The target was an SCP2 domain-containing protein from Bacteroidota.

Target sequence: METKPEIAREIVLSLQDRFRPEKLEEGFETIFHFDIEGKNGGQFTAVIEKGACRVSQGLEGEAKCTIKTSDAVYEEIELGKRSAEMAFMMGKIKVSDLNEMLKFTKLFKRLF

Starting nanobody, numbered sequentially along the chain: EVQLVESGGGLVQAGGSLRLSCVASGIDVEESSIAWYRQPPGNERDWVATIYKDEIEYADSVKGRFTVSRDNAKNTLYLQMNSLEPEDTATYYCWDFFHQIWGQGTLVTVSS

This is the structural model for those sequences.
């Protein structure tokens, strides 16, 4: 039985363990805010600096990119049940800096 | 490098039809996530329709009247607009998700 996260807050927190430092471009640093609505959501900050990734609860610091969506939409995207591209274009997930988001996602092992 | 060029706009009577083209270069429309947007005079751009792989989605306001199709040999997306209404008057743009590139737009005017 595989113990992968299924609810949004657990999926966001799991980013720290799914980080692939070998994919990190030299000098790349960023701060992300996740604002996930719903009973399975929450607010989180992911920081990539000095070759490491740290994820904490709360919105801390000045984010380069903010992601706002519902827990259900986030779960569907991360578990491979919904196209992230379609969700963004339809307005179901708000991303303040799409280029930063695209760079960020390449740095993590997918759940699906 | 990557370019999207819309064409086919013009003046049309209410109830009429018009087909817009979006010719792409530097990317393959078959492999891309490309959307149609429109900007009515004095208003923000609104999402109209998106095609990605086997998925096509439409805004509620155009569903049943507009159809997206793709011609991979010509590297072109089409937007067939039927039963046009004056509120469809706008500049129509195609947008590529992965490169965040807009076309220059093509003006559609629907007279009553």
């Amino acid at each position: 039985m595989e113990t992968k996260p299924e609810i949004a807050r657990e999926i966001v927190l799991s980013l720290q363990d799914r980080f692939r430092p070998e994919k990190l471009e030299e000098g790349f640093e960023t701060i992300f805010h996740f604002d996930i609505e719903g009973k399975n959501g929450g607010q989180f900050t992911a920081v990539i600096e000095k070759g490491a990734c740290r994820v904490s609860q709360g919105l801390e610091g000045e984010a380069k990119c903010t992601i706002k969506t519902s827990d259900a939409v986030y779960e569907e995207i991360e578990l491979g049940k919904r196209s992230a591209e379609m969700a963004f274009m339809m307005g179901k997930i708000k991303v303040s800096d799409l280029n930063e988001m695209l760079k960020f996602t390449k740095l993590f092992k997918r759940l699906f | 490098e990557v370019q999207l060029v819309e064409s086919g706009g013009g003046l049309v009577q209410a109830g009429g039809s018009l087909r817009l083209s979006c010719v792409a270069s530097g990317i393959d429309v078959e492999e891309s996530s490309i959307a149609w947007y429109r900007q009515p005079p004095g208003n923000e751009r609104d999402w109209v329709a998106t095609i990605y792989k086997d998925e096509i989605e439409y805004a509620d306001s155009v569903k049943g009247r507009f159809t997206v199709s793709r011609d991979n040999a010509k590297n072109t997306l089409y937007l067939q607009m039927n039963s046009l209404e004056p509120e469809d008057t706008a500049t129509y743009y195609c947008w590529d998700f992965f490169h965040q590139i807009w076309g220059q737009g093509t003006l559609v005017t629907v007279s009553s």

All structures and effects on binding described here were computed predictions, not measurements.

## Variant 1: A35L

The mutation A35L, in the nanobody's CDR1, was predicted to destabilize the complex. Neither the starting design nor the variant could be placed reliably on the target, so there were no contacts to explain the loss. Leucine is considerably larger than alanine and may have lacked room. The starting design remained the parent.

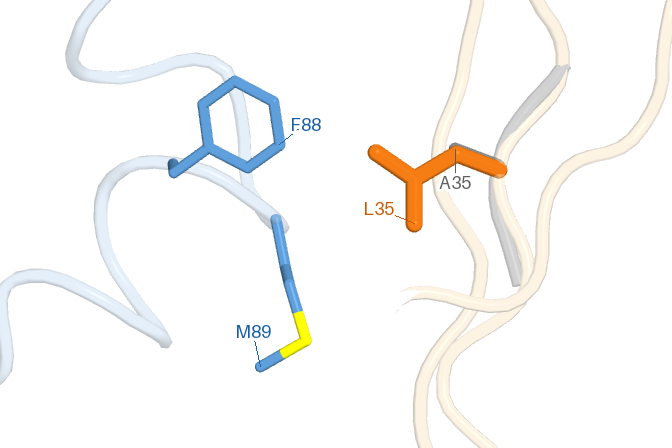
The A35L site near target F88 and M89, with the old binder superposed on the new pose, the old side chain in gray, the new one in orange and target residues in blue. Dashes in these pictures mark polar contacts in a single prediction; the discussion ignores those that don't recur across predictions.

## Variant 2: E57L

In CDR2, E57L was computed to be unfavorable. It replaced a flexible, acidic side chain with a branched hydrocarbon. The binding mode was uncertain both before and after, which left the cause open, and the mutation was dropped.

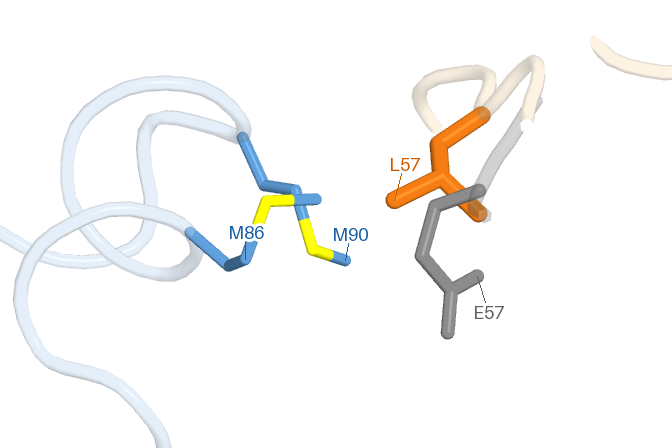
The E57L site with target M86 and M90.

## Variant 3: Y52F and W95F

With Y52F in CDR2 and W95F in CDR3, the modelled interface deteriorated. Both positions stayed aromatic, but one lost a hydroxyl and the other traded its indole for a smaller ring. Neither design had a dependable orientation on the target, and the effects of the two mutations could not be separated. Neither was kept.

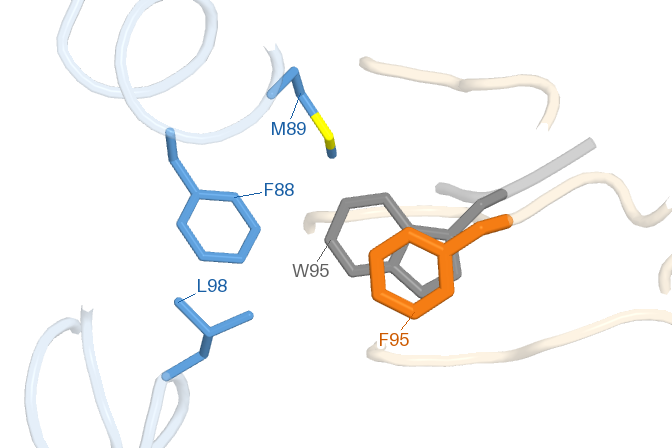
The W95F site with target F88, M89 and L98.

## Variant 4: A35V

The CDR1 variant A35V was predicted to bind more weakly than the parent. Again there was no trustworthy geometry to inspect. Since valine and leucine had both fared worse than alanine, the simplest inference was that this position preferred a small side chain. A35 stayed.

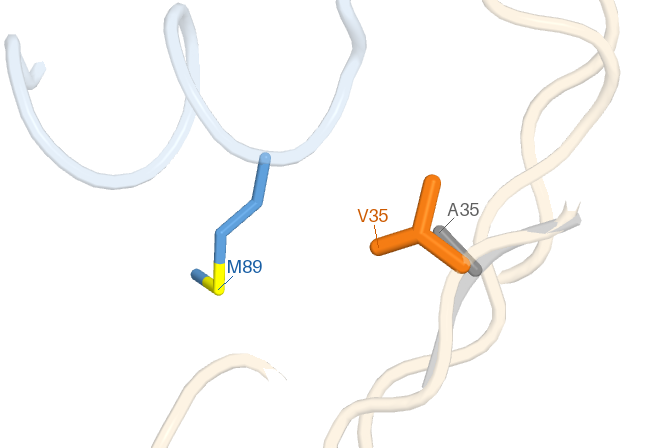
The A35V site with target M89, the old binder superposed on the new pose.

## Variant 5: I34M

One residue earlier in CDR1, I34M was predicted to stabilize the complex. Whereas the parent had no well-defined binding mode, this variant settled onto the target, with M34 just grazing target M89.

So marginal a contact seemed unlikely to explain the gain alone. This position usually points into a nanobody's core, and a flexible, unbranched methionine may have let the neighboring binder residues sit better against the target. The variant became the parent.

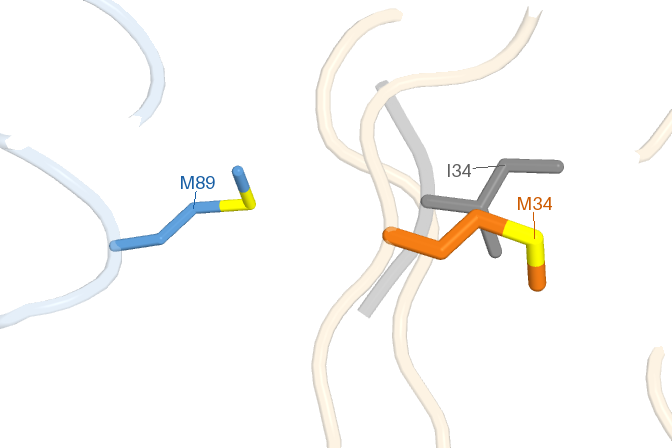
The I34M site with target M89.

## Variant 6: M34K

At the same position, M34K was computed to be strongly unfavorable. The light contact with target M89 gave way to an uncertain placement of the whole nanobody. Lysine resembles methionine in reach and flexibility but ends in a charge, which would be costly to bury if the side chain faced the core. The parent kept M34.

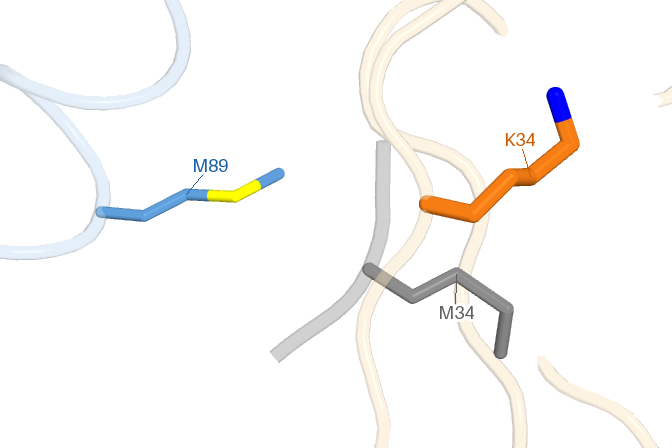
The M34K site with target M89.

## Variant 7: Y52F

Made on its own, the CDR2 mutation Y52F left predicted binding essentially unchanged. Tyrosine rested against target M86, and phenylalanine did the same. The hydroxyl therefore appeared to contribute little, with either ring offering the methionine a similar surface. The parent retained Y52.

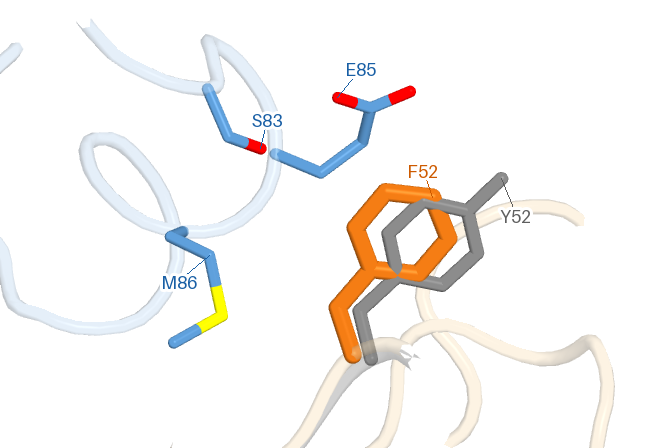
The Y52F site with target S83, E85 and M86.

## Variant 8: Q100L

In CDR3, Q100L was predicted to destabilize the complex severely. The parent's Q100 lay against target L98 and made a hydrogen bond to target N99, while the variant had no reliable binding mode. Leucine could in principle supply the nonpolar contact, but its side chain cannot form hydrogen bonds. Glutamine probably suited this spot because it could serve both a hydrophobic and a polar neighbor, and it was kept.

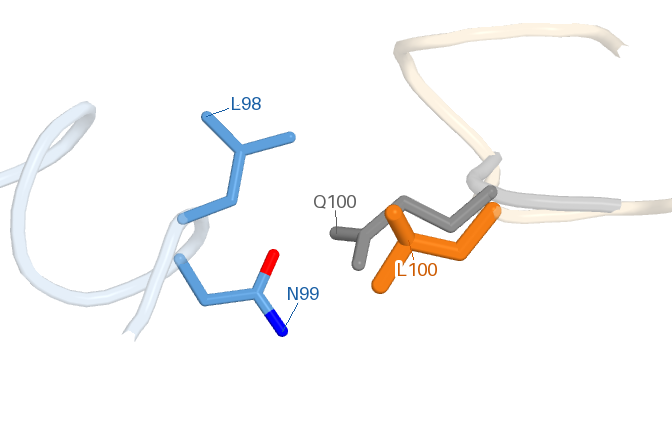
The Q100L site with target L98 and N99, the variant superposed on the parent's pose.

## Variant 9: F97L

The modelled interface deteriorated with F97L, also in CDR3. In the parent, F97 nestled among target E85, F88, M89 and L98, bridging two helical stretches. With leucine, the nanobody's position became uncertain. Hydrophobic character alone was apparently insufficient, and the broad, flat ring may have been needed to span these residues. F97 was retained.

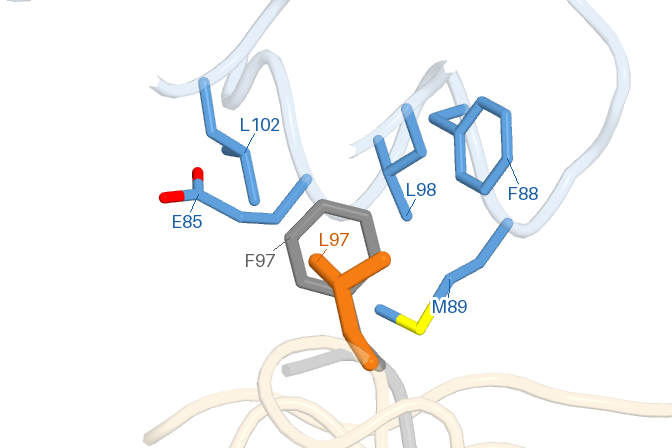
The F97L site with target E85, F88, M89, L98 and L102.

## Variant 10: I56F and F97P

A variant combining I56F in CDR2 with F97P in CDR3 was predicted to bind far more weakly. I56 had only brushed target M86, whereas F97 had occupied the patch around target F88 and M89. No dependable contacts could be assigned afterward.

Proline removes the ring and restricts the loop backbone, which made it the likelier culprit, but a cost from the bulkier F56 could not be excluded. Both mutations were discarded.

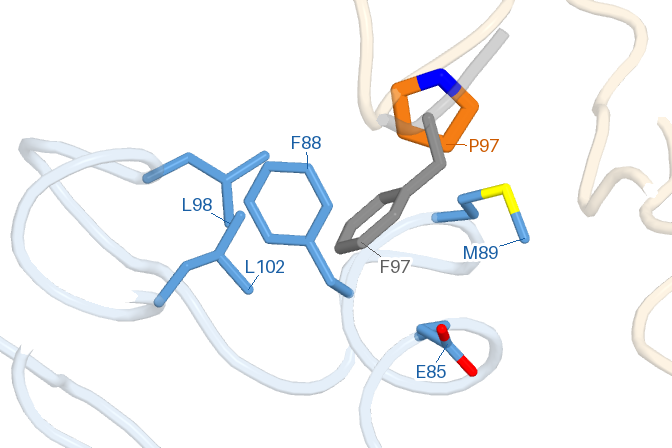
The F97P site with target E85, F88, M89, L98 and L102, the variant superposed on the parent's pose.

## Variant 11: S33V

Back in CDR1, S33V was computed to be highly unfavorable. S33 sat against target E85 and M89, and with valine the complex was no longer well defined. Valine branches close to the backbone and has no hydroxyl, so it may have crowded a tight spot while depriving the target's glutamate of a polar neighbor. The parent was unchanged.

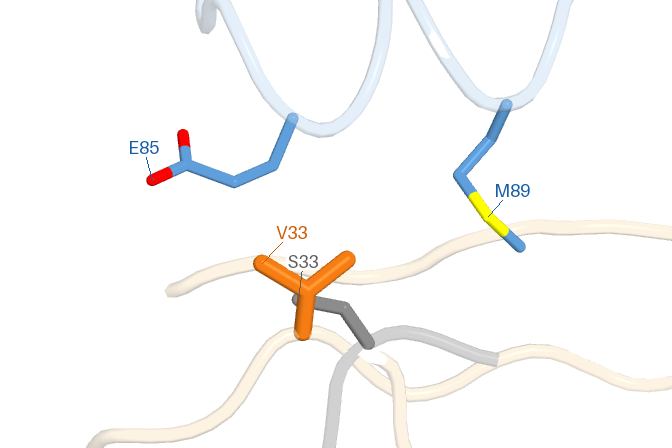
The S33V site with target E85 and M89.

## Variant 12: S33K

With S33K, the modelled interface deteriorated sharply. A lysine might have paired with target E85, but serine's contacts with E85 and M89 were replaced by no convincing arrangement at all. Together with the valine result, this suggested that space at position 33 was limited and that a complementary charge could not make up for added bulk. S33 stayed.

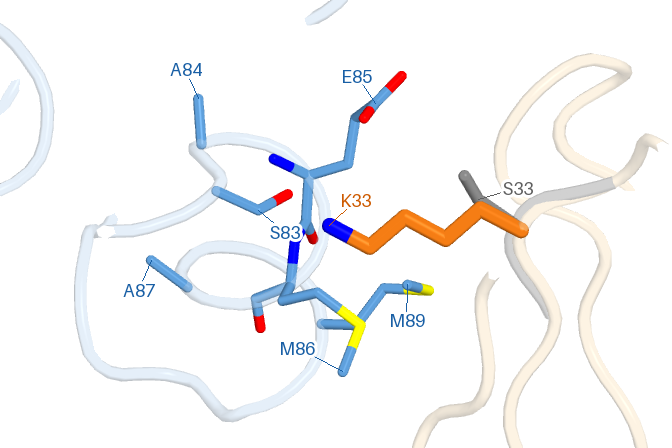
The S33K site with target S83, A84, E85, M86, A87 and M89, the variant superposed on the parent's pose.

## Variant 13: F97G

The CDR3 mutation F97G was predicted to destabilize the complex greatly. It removed the entire side chain that had engaged target E85, F88, M89 and L98, and the nanobody lost its defined orientation. Glycine would leave that largely hydrophobic patch uncovered and could also loosen the loop. Leucine's smaller penalty fitted the idea that it had partly filled the ring's space. The parent kept F97.

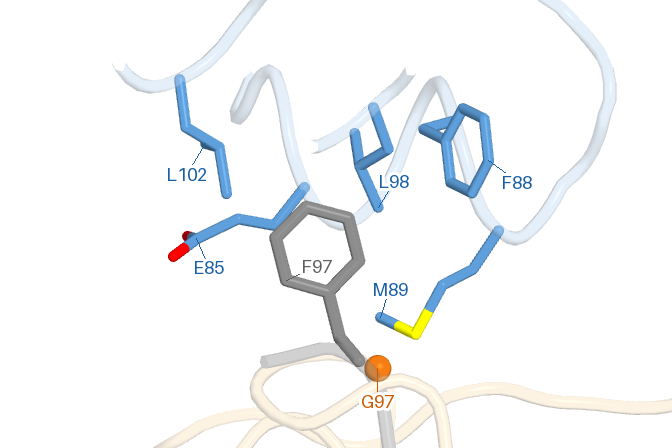
The F97G site with target E85, F88, M89, L98 and L102, the variant superposed on the parent's pose.

## Variant 14: E57G

The CDR2 variant E57G was predicted to bind more weakly. E57 lay along target M86 and M90, presumably using its methylene groups, while the glycine variant could not be placed with certainty. Leucine had also been unfavorable here in the starting design, so nonpolar surface was probably only part of the story. Glutamate, which was retained, may have offered both a stem for the methionines and a charged tip for the solvent.

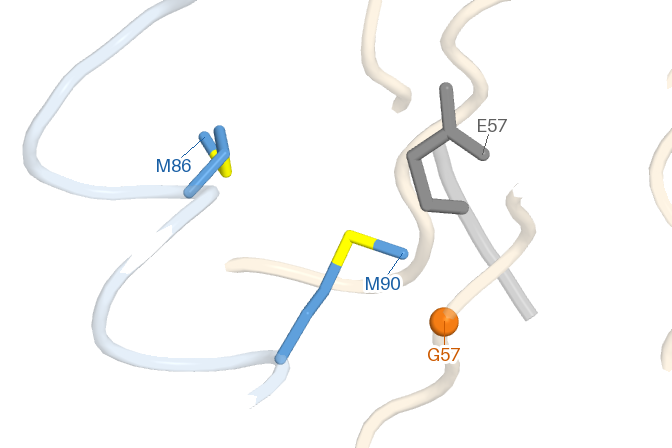
The E57G site with target M86 and M90.

## Variant 15: T50S and F98L

Together, T50S in CDR2 and F98L in CDR3 were computed to be favorable. S50 contacted target M86 and M89 just as T50 had, and neither phenylalanine nor leucine at binder position 98 engaged the target consistently.

The contacts thus did not explain the gain. Losing a methyl group may have eased the fit against the methionines, or L98 may have changed how CDR3 sat, but neither mutation was tested alone. Both were carried into the new parent.

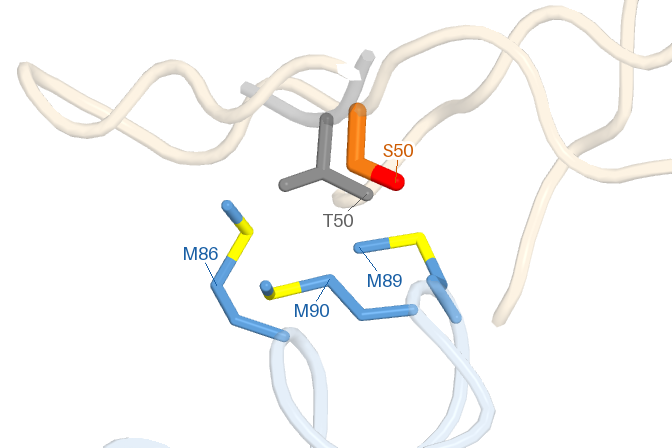
The T50S site with target M86, M89 and M90.

## Variant 16: Y52E

With Y52E in CDR2, the nanobody was predicted to bind much more tightly. In this parent, Y52 only skimmed target S83, E85 and M86. Glutamate formed a hydrogen bond to S83, a target loop residue, and binder S33 gained one to target E85.

The gain came despite E52 lying near the like charge of E85. A plausible reading was that replacing a bulky ring with a smaller polar group let this edge of the interface settle, without the charge itself necessarily helping. This variant became the parent.

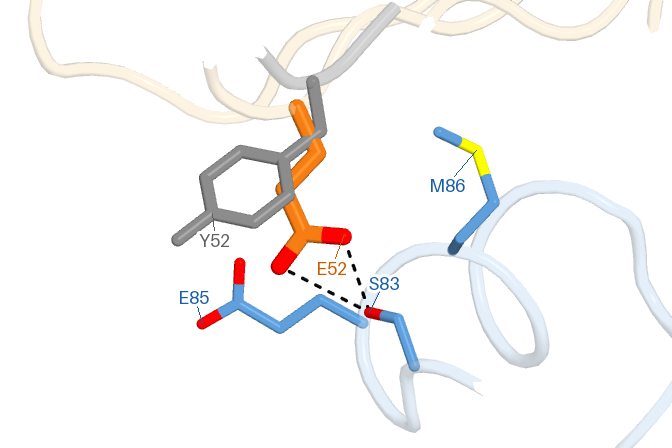
The Y52E site with target S83, E85 and M86.

## Variant 17: W95Y

In CDR3, W95Y was predicted to destabilize the complex. Tryptophan pressed against target F88 and M89, whereas tyrosine hardly reached them. The larger indole probably covered this hydrophobic surface in a way that a single ring could not. The earlier variant containing W95F was consistent with that view, although it carried a second mutation. W95 was kept.

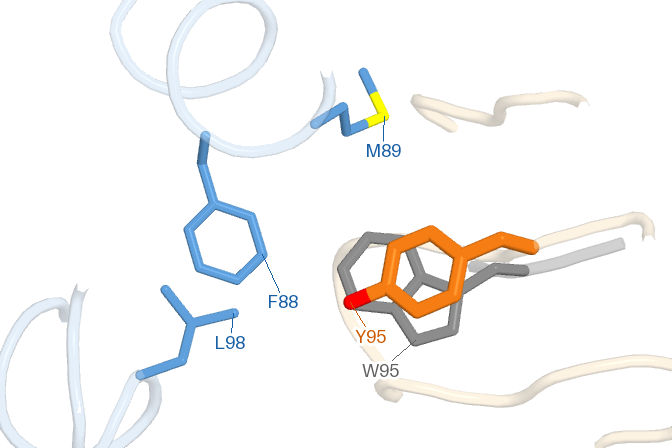
The W95Y site with target F88, M89 and L98.

## Variant 18: E52N

The CDR2 mutation E52N was computed to be roughly neutral. Asparagine gave up the hydrogen bond to target S83, removed the like-charge pairing with target E85 and leaned on target M86 instead. Binder S33 also gained packing against E85.

These changes may have offset one another. Neither the negative charge nor the bond to S83 appeared essential, which pointed to modest size and polarity as the useful shared features. The parent retained E52.

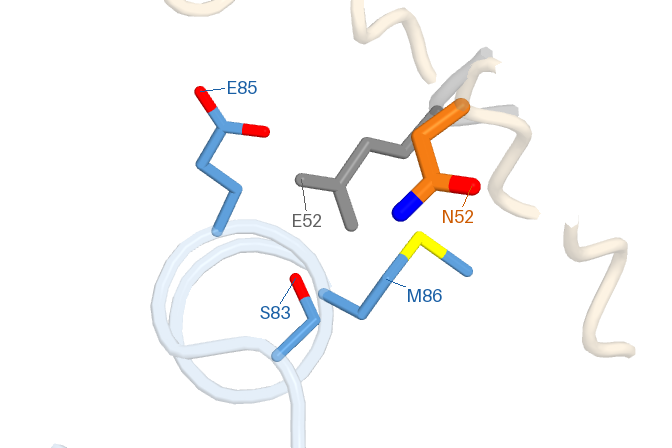
The E52N site with target S83, E85 and M86.

## The final design

The best design was variant 16, which carried I34M, T50S, Y52E and F98L. It was predicted to bind far more tightly than the starting nanobody, and its interface was modelled with confidence.

Final sequence: EVQLVESGGGLVQAGGSLRLSCVASGIDVEESSMAWYRQPPGNERDWVASIEKDEIEYADSVKGRFTVSRDNAKNTLYLQMNSLEPEDTATYYCWDFLHQIWGQGTLVTVSS

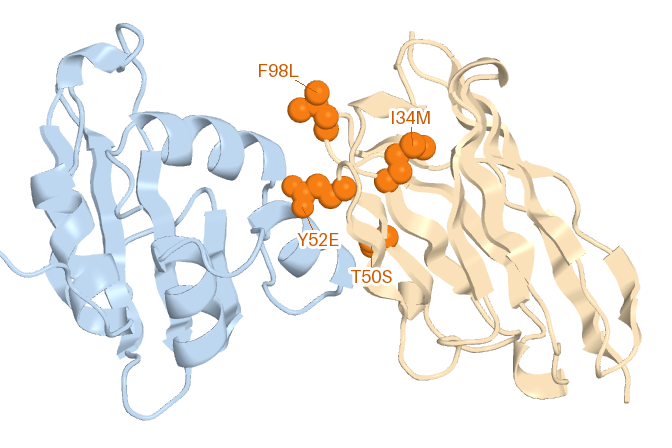
The whole final complex, with the target in pale blue, the binder in pale orange and the side chains that differ from the start as orange spheres.

## What this target wants from a binder

The predictions favored a binder that covered the target's helical, methionine-rich patch, with M89 at its center. Large aromatics supplied much of that cover: binder F97 spanned target E85, F88, M89, L98 and L102, and binder W95 lay against F88 and M89. In the framework, W47 contacted target M89 and M90, and Y37 made a hydrogen bond to the M89 backbone, though neither was varied.

Close to target M89, the models preferred small binder residues, namely S33 and A35. S50 fitted that pattern, but its benefit could not be separated from that of F98L. Methionine was favored at binder position 34, possibly as internal support.

Around this center, the predictions favored polar binder side chains: S33 bonding to target E85, Q100 bonding to target N99, E57 lying along target M86 and M90, and glutamate or asparagine rather than a ring at position 52. They argued against adding bulk at binder positions 33 or 35, placing lysine at 34, shrinking the aromatics at 95 or 97, removing the side chain at 57, or exchanging the polar residues at 57 or 100 for leucine.